# Tuning a nanobody against an aldolase, mutation by mutation

Our target is 2-dehydro-3-deoxyphosphogluconate aldolase from Atopobiaceae.

Target sequence: MAATEEDPKKALGLRLAHVGINGGTPENAEKITKQLGTLLGLGTTELAPSYFVDTYIEIMKGAGRGEKGHIGFHVDDIDAAQKWFEDRGFEFNEESRAKFPDGSTHLIYFKDEIGGFSIHLTVDE

Starting nanobody, numbered sequentially rather than by an antibody scheme: EVQLVESGGGLVQAGGSLRLSCVASGIIGSLNLAAWYRQPPGNERDWVATIVNSRTTYADSVKGRFTVSRDNAKNTLYLQMNSLEPEDTATYYCWDFRYKIWGQGTLVTVSS

This is the structural model for those sequences.
């Protein structure tokens, strides 16, 4: 793919939002979370399905999307960004679309994994 | 641990106003993607209002009467409720879309 005429960081607000790691088991997820929290000096949060290290890393207590995990990218407007990527030949997993109560999209996954990771767009900062 | 704590509920006469607060404590992040829901006595939990970054949206039943706002410095979400009606009687809940957690709720009773 040739370099685009338009920088997606400007055009879409594209930036890394967070990384998901599949812990596989609650015990392993807790271990990973403690290691990262200690390494980085960051706080951690336990939730029912997962842990967070700050807002940066989610560690699933079981399996999650993707073989190894998932990578979320922020875009300002998911519908516009989806069109931008579809115009470039990329496909989305429509079944993965999560919506807010007003019907607008919260996040959506690309159809294919890359490097063992499921990739998604989100409005999360 | 992240917690959402609602407050500001109480007894108010029809036509009155209340301001609810939802404070996120133990915080790693802000209430950028959040909502208010309410559960009338004996009924299911209903959506009231959502804030997504800077955009706000409302259920038809509350448009023009309720306003959601956020104070990022205090990590607090607000619901300003005006022109209250008996049908607004409910337990009001705060929801965070990032962490997928509920607050404990605050009861609003609107008397005739």
């Amino acid at each position: 793919m040739a370099a685009t005429e338009e920088d997606p960081k400007k055009a879409l607000g594209l930036r890394l939002a967070h990384v998901g790691i599949n812990g596989g088991t609650p015990e392993n997820a807790e271990k990973i979370t403690k290691q990262l929290g200690t390494l980085l000096g960051l706080g951690t949060t336990e939730l029912a399905p997962s842990y967070f290290v700050d807002t940066y890393i989610e560690i699933m207590k079981g399996a999650g999307r993707g073989e190894k995990g998932h990578i979320g990218f922020h875009v300002d407007d998911i519908d516009a960004a989806q069109k931008w990527f579809e115009d470039r030949g990329f496909e989305f997993n429509e079944e993965s679309r999560a919506k807010f109560p007003d019907g607008s999209t919260h996040l959506i996954y690309f159809k294919d994994e890359i490097g063992g990771f499921s990739i998604h767009l989100t409005v999360d900062e | 641990e992240v917690q959402l704590v609602e407050s500001g509920g109480g007894l108010v006469q029809a036509g009155g106003s209340l301001r609810l607060s939802c404070v996120a404590s133990g915080i790693i992040g802000s209430l950028n993607l959040a909502a208010w829901y309410r559960q009338p006595p004996g009924n299911e939990r209903d959506w009231v209002a959502t804030i997504v970054n800077s955009r706000t949206t409302y259920a038809d039943s509350v448009k023009g009467r309720f306003t959601v706002s956020r104070d990022n410095a205090k990590n607090t979400l607000y619901l300003q409720m005006n022109s209250l009606e008996p049908e607004d009687t409910a337990t009001y809940y705060c929801w965070d879309f990032r962490y997928k957690i509920w607050g404990q709720g605050t009861l609003v009773t609107v008397s005739s």

Every structure here is computed, and every verdict on binding is a prediction from a modelled interface, not a measurement.

## 1. F97L

We begin in the binder's CDR3 with F97L, replacing a ring that rests against target Phe100 and Pro101. The mutation is predicted to be strongly deleterious. Leucine still reaches both partners, and binder Arg98 gains a salt bridge to target Asp124, so the loss may lie in how closely phenylalanine's shape fits.

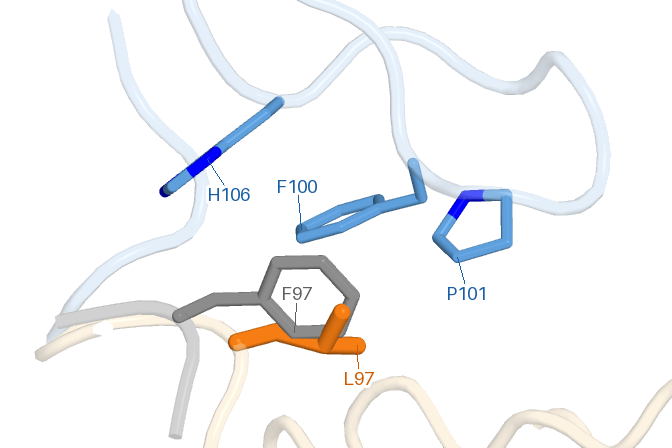
F97L beside target Phe100, Pro101 and His106, with the old side chain gray, the new one orange and target residues blue. These views use one predicted model apiece and draw its polar contacts as dashes; the text follows the consensus of the predictions, so the two can differ.

## 2. T57K

In CDR2, Thr57 touches and hydrogen-bonds to target Asp102. With T57K, the modelled interface deteriorates sharply. Lysine stays in contact, but the hydrogen bond disappears, as does binder Arg55's salt bridge to the same aspartate. Despite its complementary charge, the long side chain probably disrupts an existing polar network.

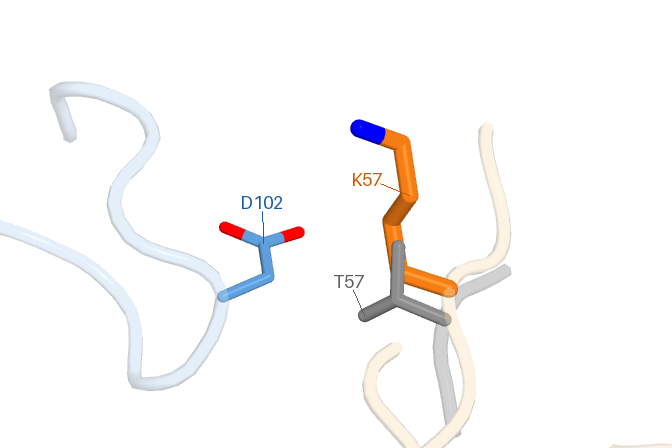
T57K next to target Asp102.

## 3. F97W

F97W enlarges the binder ring that meets target Phe100 and Pro101. This candidate is computed to be highly unfavorable. Tryptophan keeps both neighbours, and binder Arg98 adds a hydrogen bond to the target's Thr55 backbone. The contacts don't explain the result, though the larger ring may fit awkwardly.

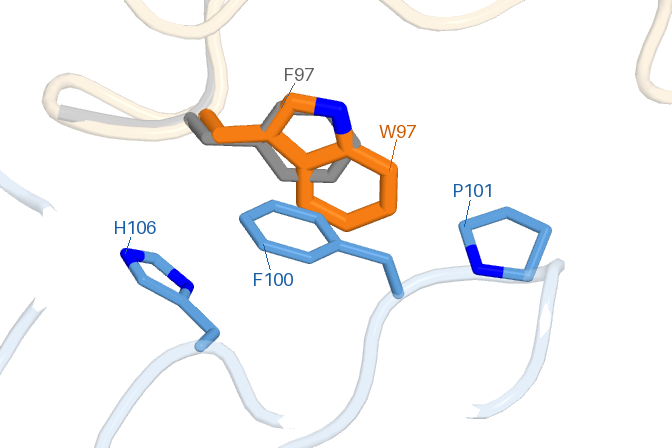
F97W with target Phe100, Pro101 and His106.

## 4. I28S and T50W

Now we pair I28S with T50W. CDR1's Ile28 lies against target Gly43, Thr44 and Asp54, while CDR2's Thr50 grazes target Pro101. The pair is predicted to be severely deleterious, and the nanobody can no longer be placed reliably. Lost nonpolar surface or added bulk could be responsible; we cannot separate them.

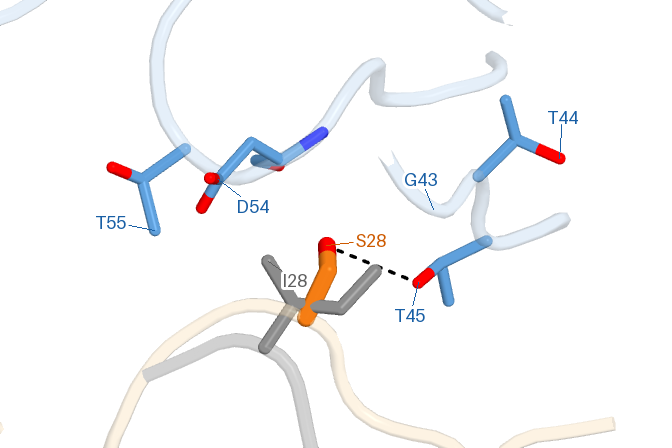
I28S near target Gly43, Thr44, Thr45, Asp54 and Thr55.

## 5. R55L and F97W

R55L replaces a CDR2 arginine that forms a salt bridge with target Asp102 and a hydrogen bond with Ser104. Alongside it, F97W changes the ring facing target Phe100 and Pro101. The modelled interface deteriorates greatly, leaving no dependable binding geometry. Leucine cannot make arginine's polar bonds, but F97W is already costly alone, so R55L's share is unknown.

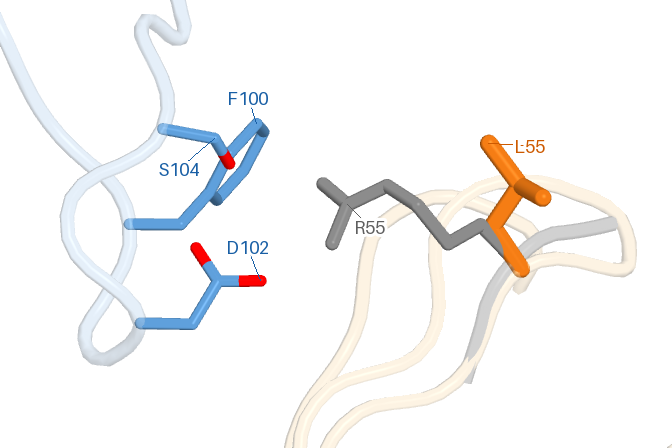
R55L laid onto the earlier design's pose, with target Phe100, Asp102 and Ser104.

## 6. L33A

L33A trims a CDR1 leucine that leans on target Val123 and Asp124. It is computed to be very unfavorable, so the starting design remains the running best. Alanine touches target Phe100 instead, and binder Tyr99 trades target Phe52 for Thr45. The cost may come from this wider rearrangement.

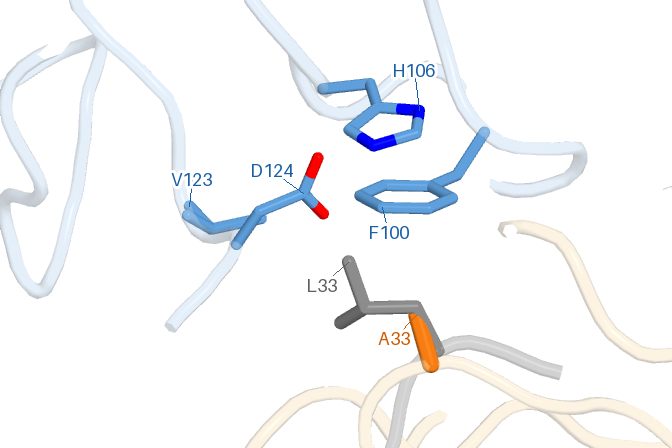
L33A among target Phe100, His106, Val123 and Asp124.

## 7. G29A and L33I

This candidate combines G29A and L33I in CDR1. Gly29 only brushes target Thr55, while Leu33 contacts target Val123 and Asp124. The modelled interface improves, and both mutations enter the running best. Ala29 has no consistent partner, whereas Ile33 keeps leucine's contacts and adds target Phe100. Its different branching may help span these surfaces, although alanine could also stiffen the loop; neither mutation is tested alone.

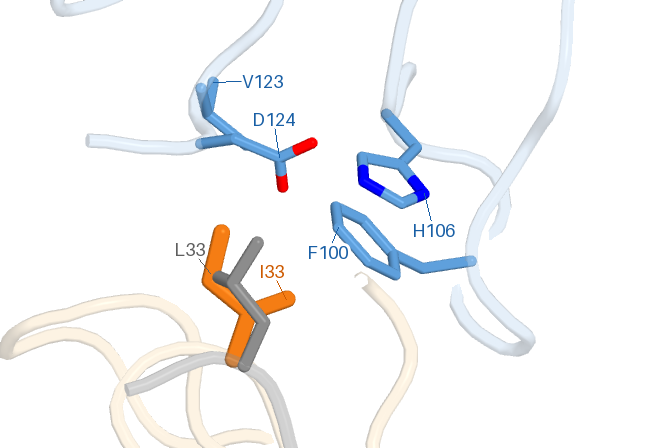
L33I among target Phe100, His106, Val123 and Asp124.

## 8. I28T and T57S

Next come I28T and T57S. Binder Ile28 now sits against target Thr45 and Leu47, and binder Thr57 still bonds to target Asp102. Together they are predicted to be deleterious. Ser57 preserves its bond and Thr28 gains one to target Asp54, but both binder positions 28 and 101 lose target Leu47. The new hydrogen bond may not repay that lost hydrophobic contact.

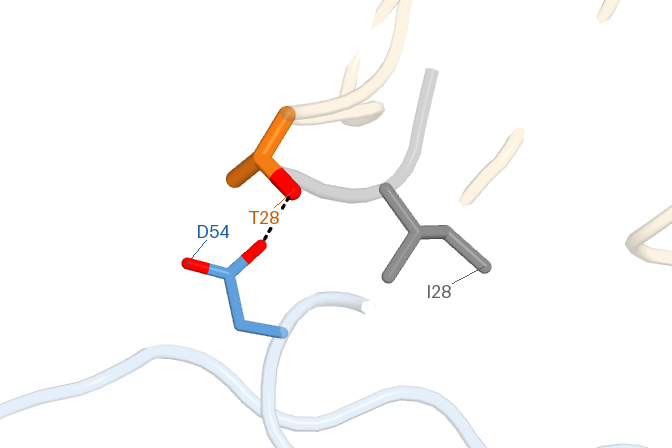
I28T beside target Asp54, with the old binder laid onto the new pose.

## 9. I33A

I33A shortens the binder side chain spanning target Phe100, Val123 and Asp124. The prediction is neutral, and we keep isoleucine. Alanine retains only Phe100, while binder Asn32 gains a hydrogen bond to the target's Val123 backbone, perhaps compensating. Compare candidate 6: alanine's cost here seems to depend on the surrounding loop, which now carries Ala29.

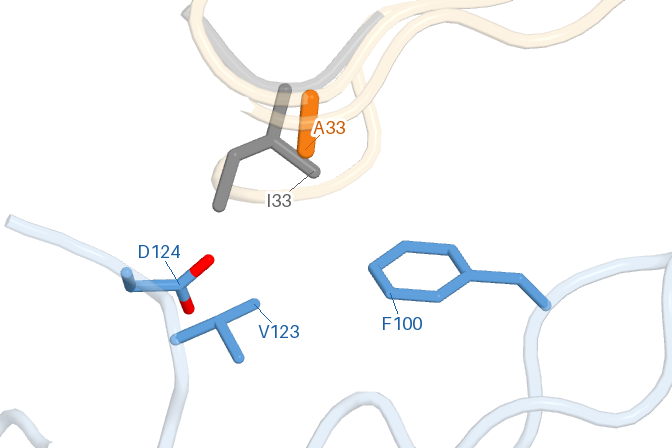
I33A with target Phe100, Val123 and Asp124.

## 10. F97Y

F97Y adds a hydroxyl to the CDR3 ring lying against target Phe100 and Pro101. This is computed to be unfavorable. Tyrosine holds on to Phe100 but loses Pro101, possibly because accommodating a polar tip displaces the ring.

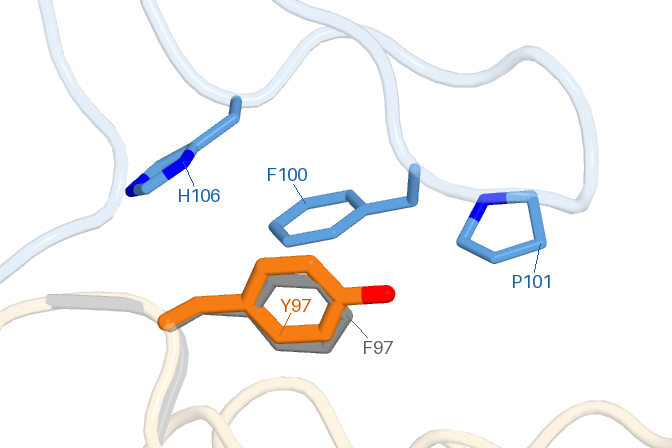
F97Y near target Phe100, Pro101 and His106.

## 11. I27L and N53S

I27L alters a CDR1 residue touching target Gly43 and Asp54, and N53S shortens a CDR2 residue that skims target His74, Val123 and Glu125. The modelled interface deteriorates markedly. Leu27 and Ser53 make only faint contact, with target Thr45 and Glu125 respectively. Binder Arg98 and Ile101 also lose target Asp124 and Leu47. Contacts form elsewhere, suggesting a shifted fit that we cannot assign to either mutation.

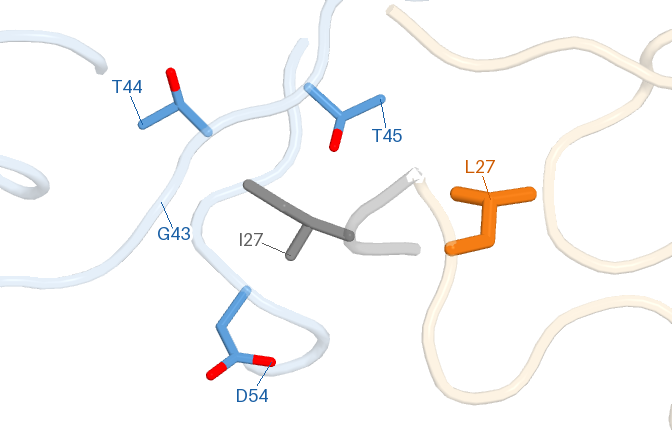
I27L beside target Gly43, Thr44, Thr45 and Asp54.

## 12. I101R

CDR3's Ile101 nestles against target Leu47, and I101R puts a charge there. The mutation is predicted to be strongly deleterious. Arginine gives up Leu47 for a hydrogen bond to the target's Glu46 backbone, probably a poor exchange for keeping two hydrophobic side chains together.

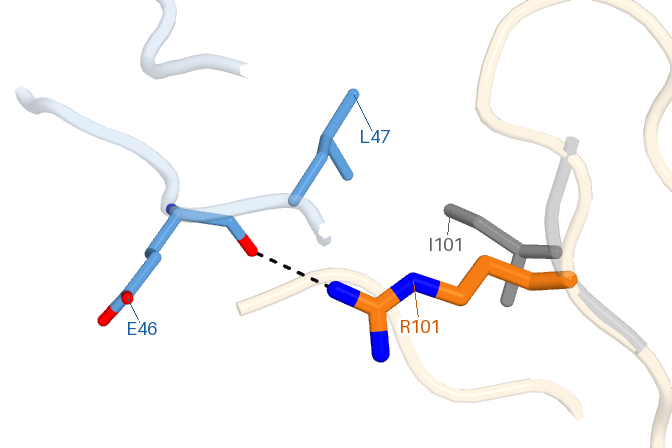
I101R with target Glu46 and Leu47.

## 13. T57S

Here T57S comes alone, at the binder threonine bonded to target Asp102. The modelled interface is essentially unchanged, and threonine stays. Serine makes the same contacts, so the hydroxyl seems to matter more than the methyl. This also points to I28T as the likely liability in candidate 8.

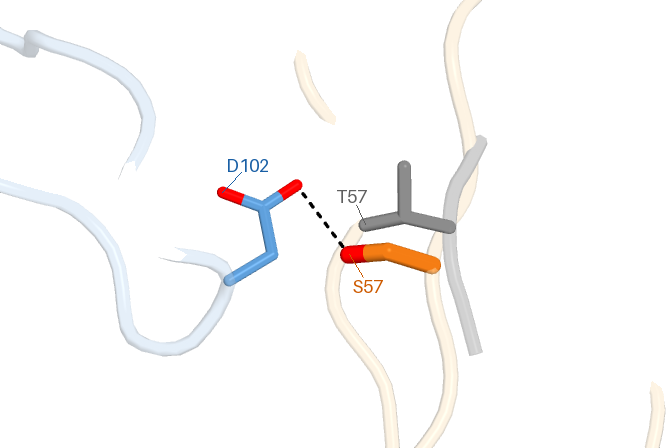
T57S next to target Asp102.

## 14. F97G

F97G removes the binder side chain facing target Phe100 and Pro101 altogether. The result is computed to be highly unfavorable, with no trustworthy placement on the target. Glycine presumably leaves a gap and makes CDR3 more flexible.

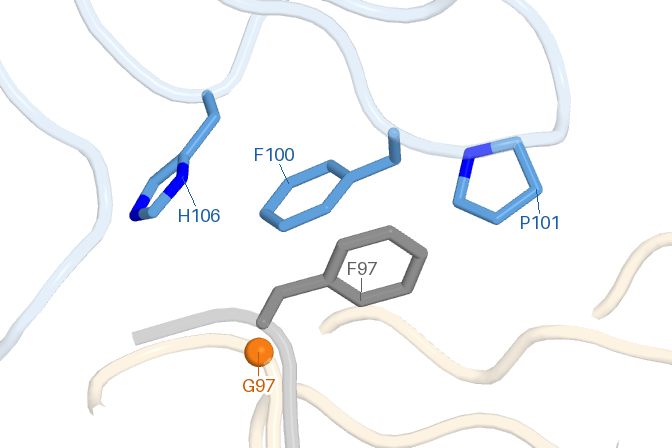
F97G beside target Phe100, Pro101 and His106.

## 15. T50L

T50L puts a larger, nonpolar residue where CDR2's Thr50 only just reaches target Phe100 and Pro101. It is predicted to be neutral and is not carried forward. Leucine settles against target Phe100, but binder Phe97 and Tyr99 exchange some partners, losing target Pro101 and Phe52 respectively. Gains and losses may cancel.

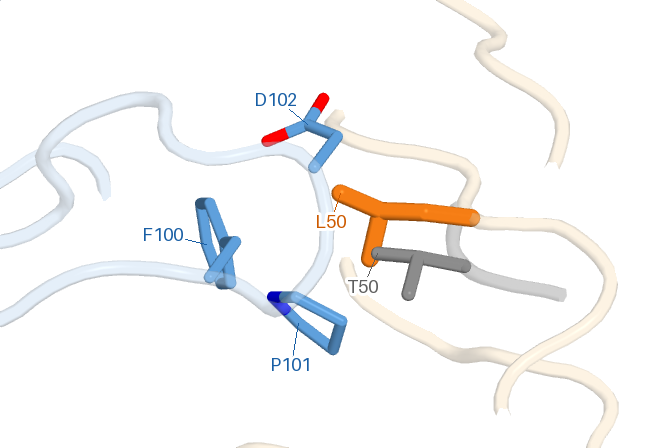
T50L near target Phe100, Pro101 and Asp102.

## 16. I28T and Y99R

Consider I28T with Y99R. Binder Ile28 contacts target Thr45 and Leu47, and CDR3's Tyr99 covers target Leu47 and Phe52. The modelled interface deteriorates steeply. Thr28 merely grazes target Asp54, Arg99 keeps only Leu47, and binder Ile101 loses that leucine. Polar replacements appear ill-suited to this hydrophobic patch, though Y99R is never tested alone.

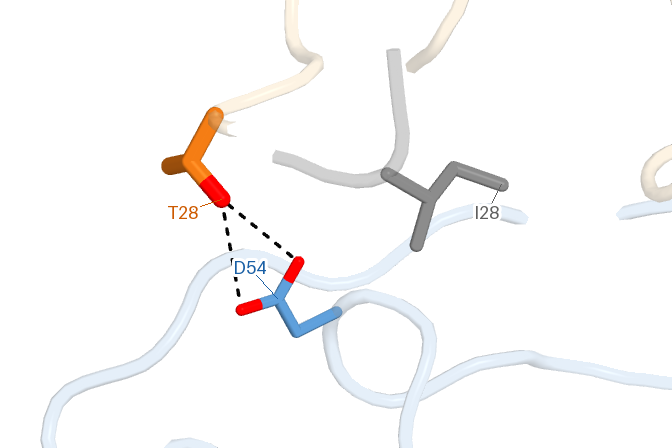
I28T and target Asp54, with the old binder superimposed on the new pose.

## 17. N53Y

N53Y places an aromatic ring where CDR2's Asn53 makes glancing contact with target His74, Val123 and Glu125. The mutation is predicted to be beneficial and joins the running best. Tyrosine lies against target Val123 and Glu125 and hydrogen-bonds to the Val123 backbone, while binder Asn32 gains a bond to Glu125. The longer side chain likely fills space that asparagine leaves open.

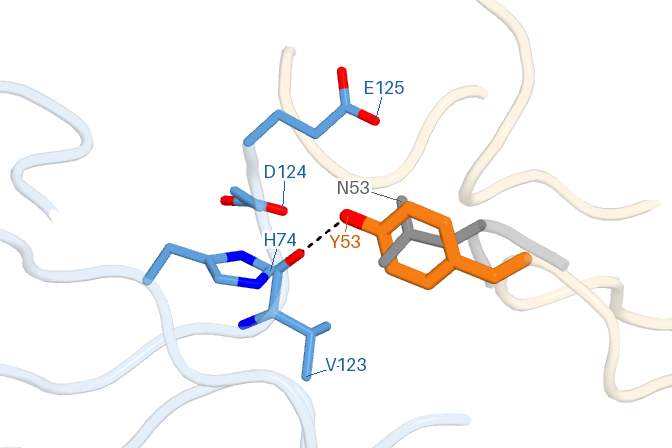
N53Y among target His74, Val123, Asp124 and Glu125.

## 18. R98N

CDR3's Arg98 rests against target Asp124 and hydrogen-bonds to the Glu125 backbone. R98N is computed to be strongly unfavorable. Asparagine only skims target Phe52, Thr55 and Asp124, and binder Ile27 loses its current partners, target Thr45 and Phe52. Arginine's reach and positive charge probably suit the target's acidic tail.

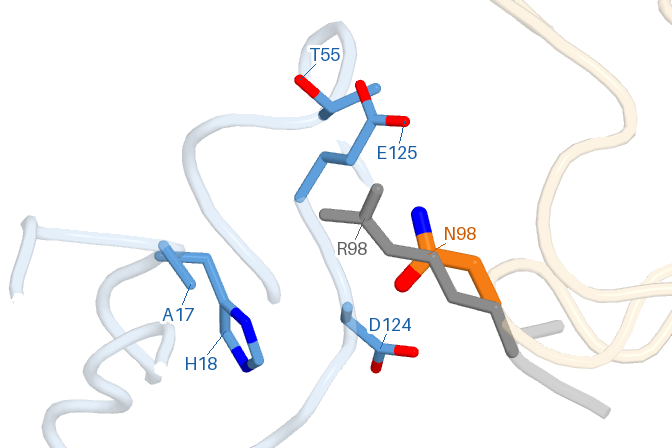
R98N with target Ala17, His18, Thr55, Asp124 and Glu125.

## What this target wants from a binder

The overall best is candidate 17, carrying G29A, L33I and N53Y. Its interface is confidently modelled and predicted to be far more favorable than the starting one.

Final sequence: EVQLVESGGGLVQAGGSLRLSCVASGIIASLNIAAWYRQPPGNERDWVATIVYSRTTYADSVKGRFTVSRDNAKNTLYLQMNSLEPEDTATYYCWDFRYKIWGQGTLVTVSS

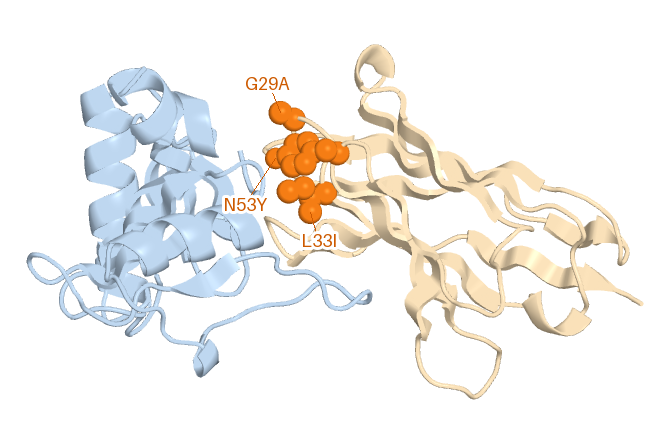
The final complex, with the target pale blue, the binder pale orange and side chains that differ from the start as orange spheres.

Against target Phe100 and Pro101, the predictions favor phenylalanine at binder position 97, flanked by binder Trp47 and Val52. Smaller, larger and hydroxylated replacements for that phenylalanine all fare worse. At target Asp102, they favor a short hydroxyl side chain at binder position 57, with binder Arg55 keeping its salt bridge.

Along the target's tail, Val123 to Glu125, the preferred binder residues are an aromatic Tyr53 and a long, positive Arg98. Ile33 with Ala29 is also favored, though position 33 tolerates alanine in that setting. The target patch of Thr45, Leu47 and Phe52 is best served by hydrophobic or aromatic residues, with binder Ile27, Ile28, Tyr99 and Ile101 retained.

The predictions argue against trading that nonpolar contact for an isolated hydrogen bond, or inserting lysine into the network around target Asp102. They favor extending a marginal contact while leaving the established ones intact.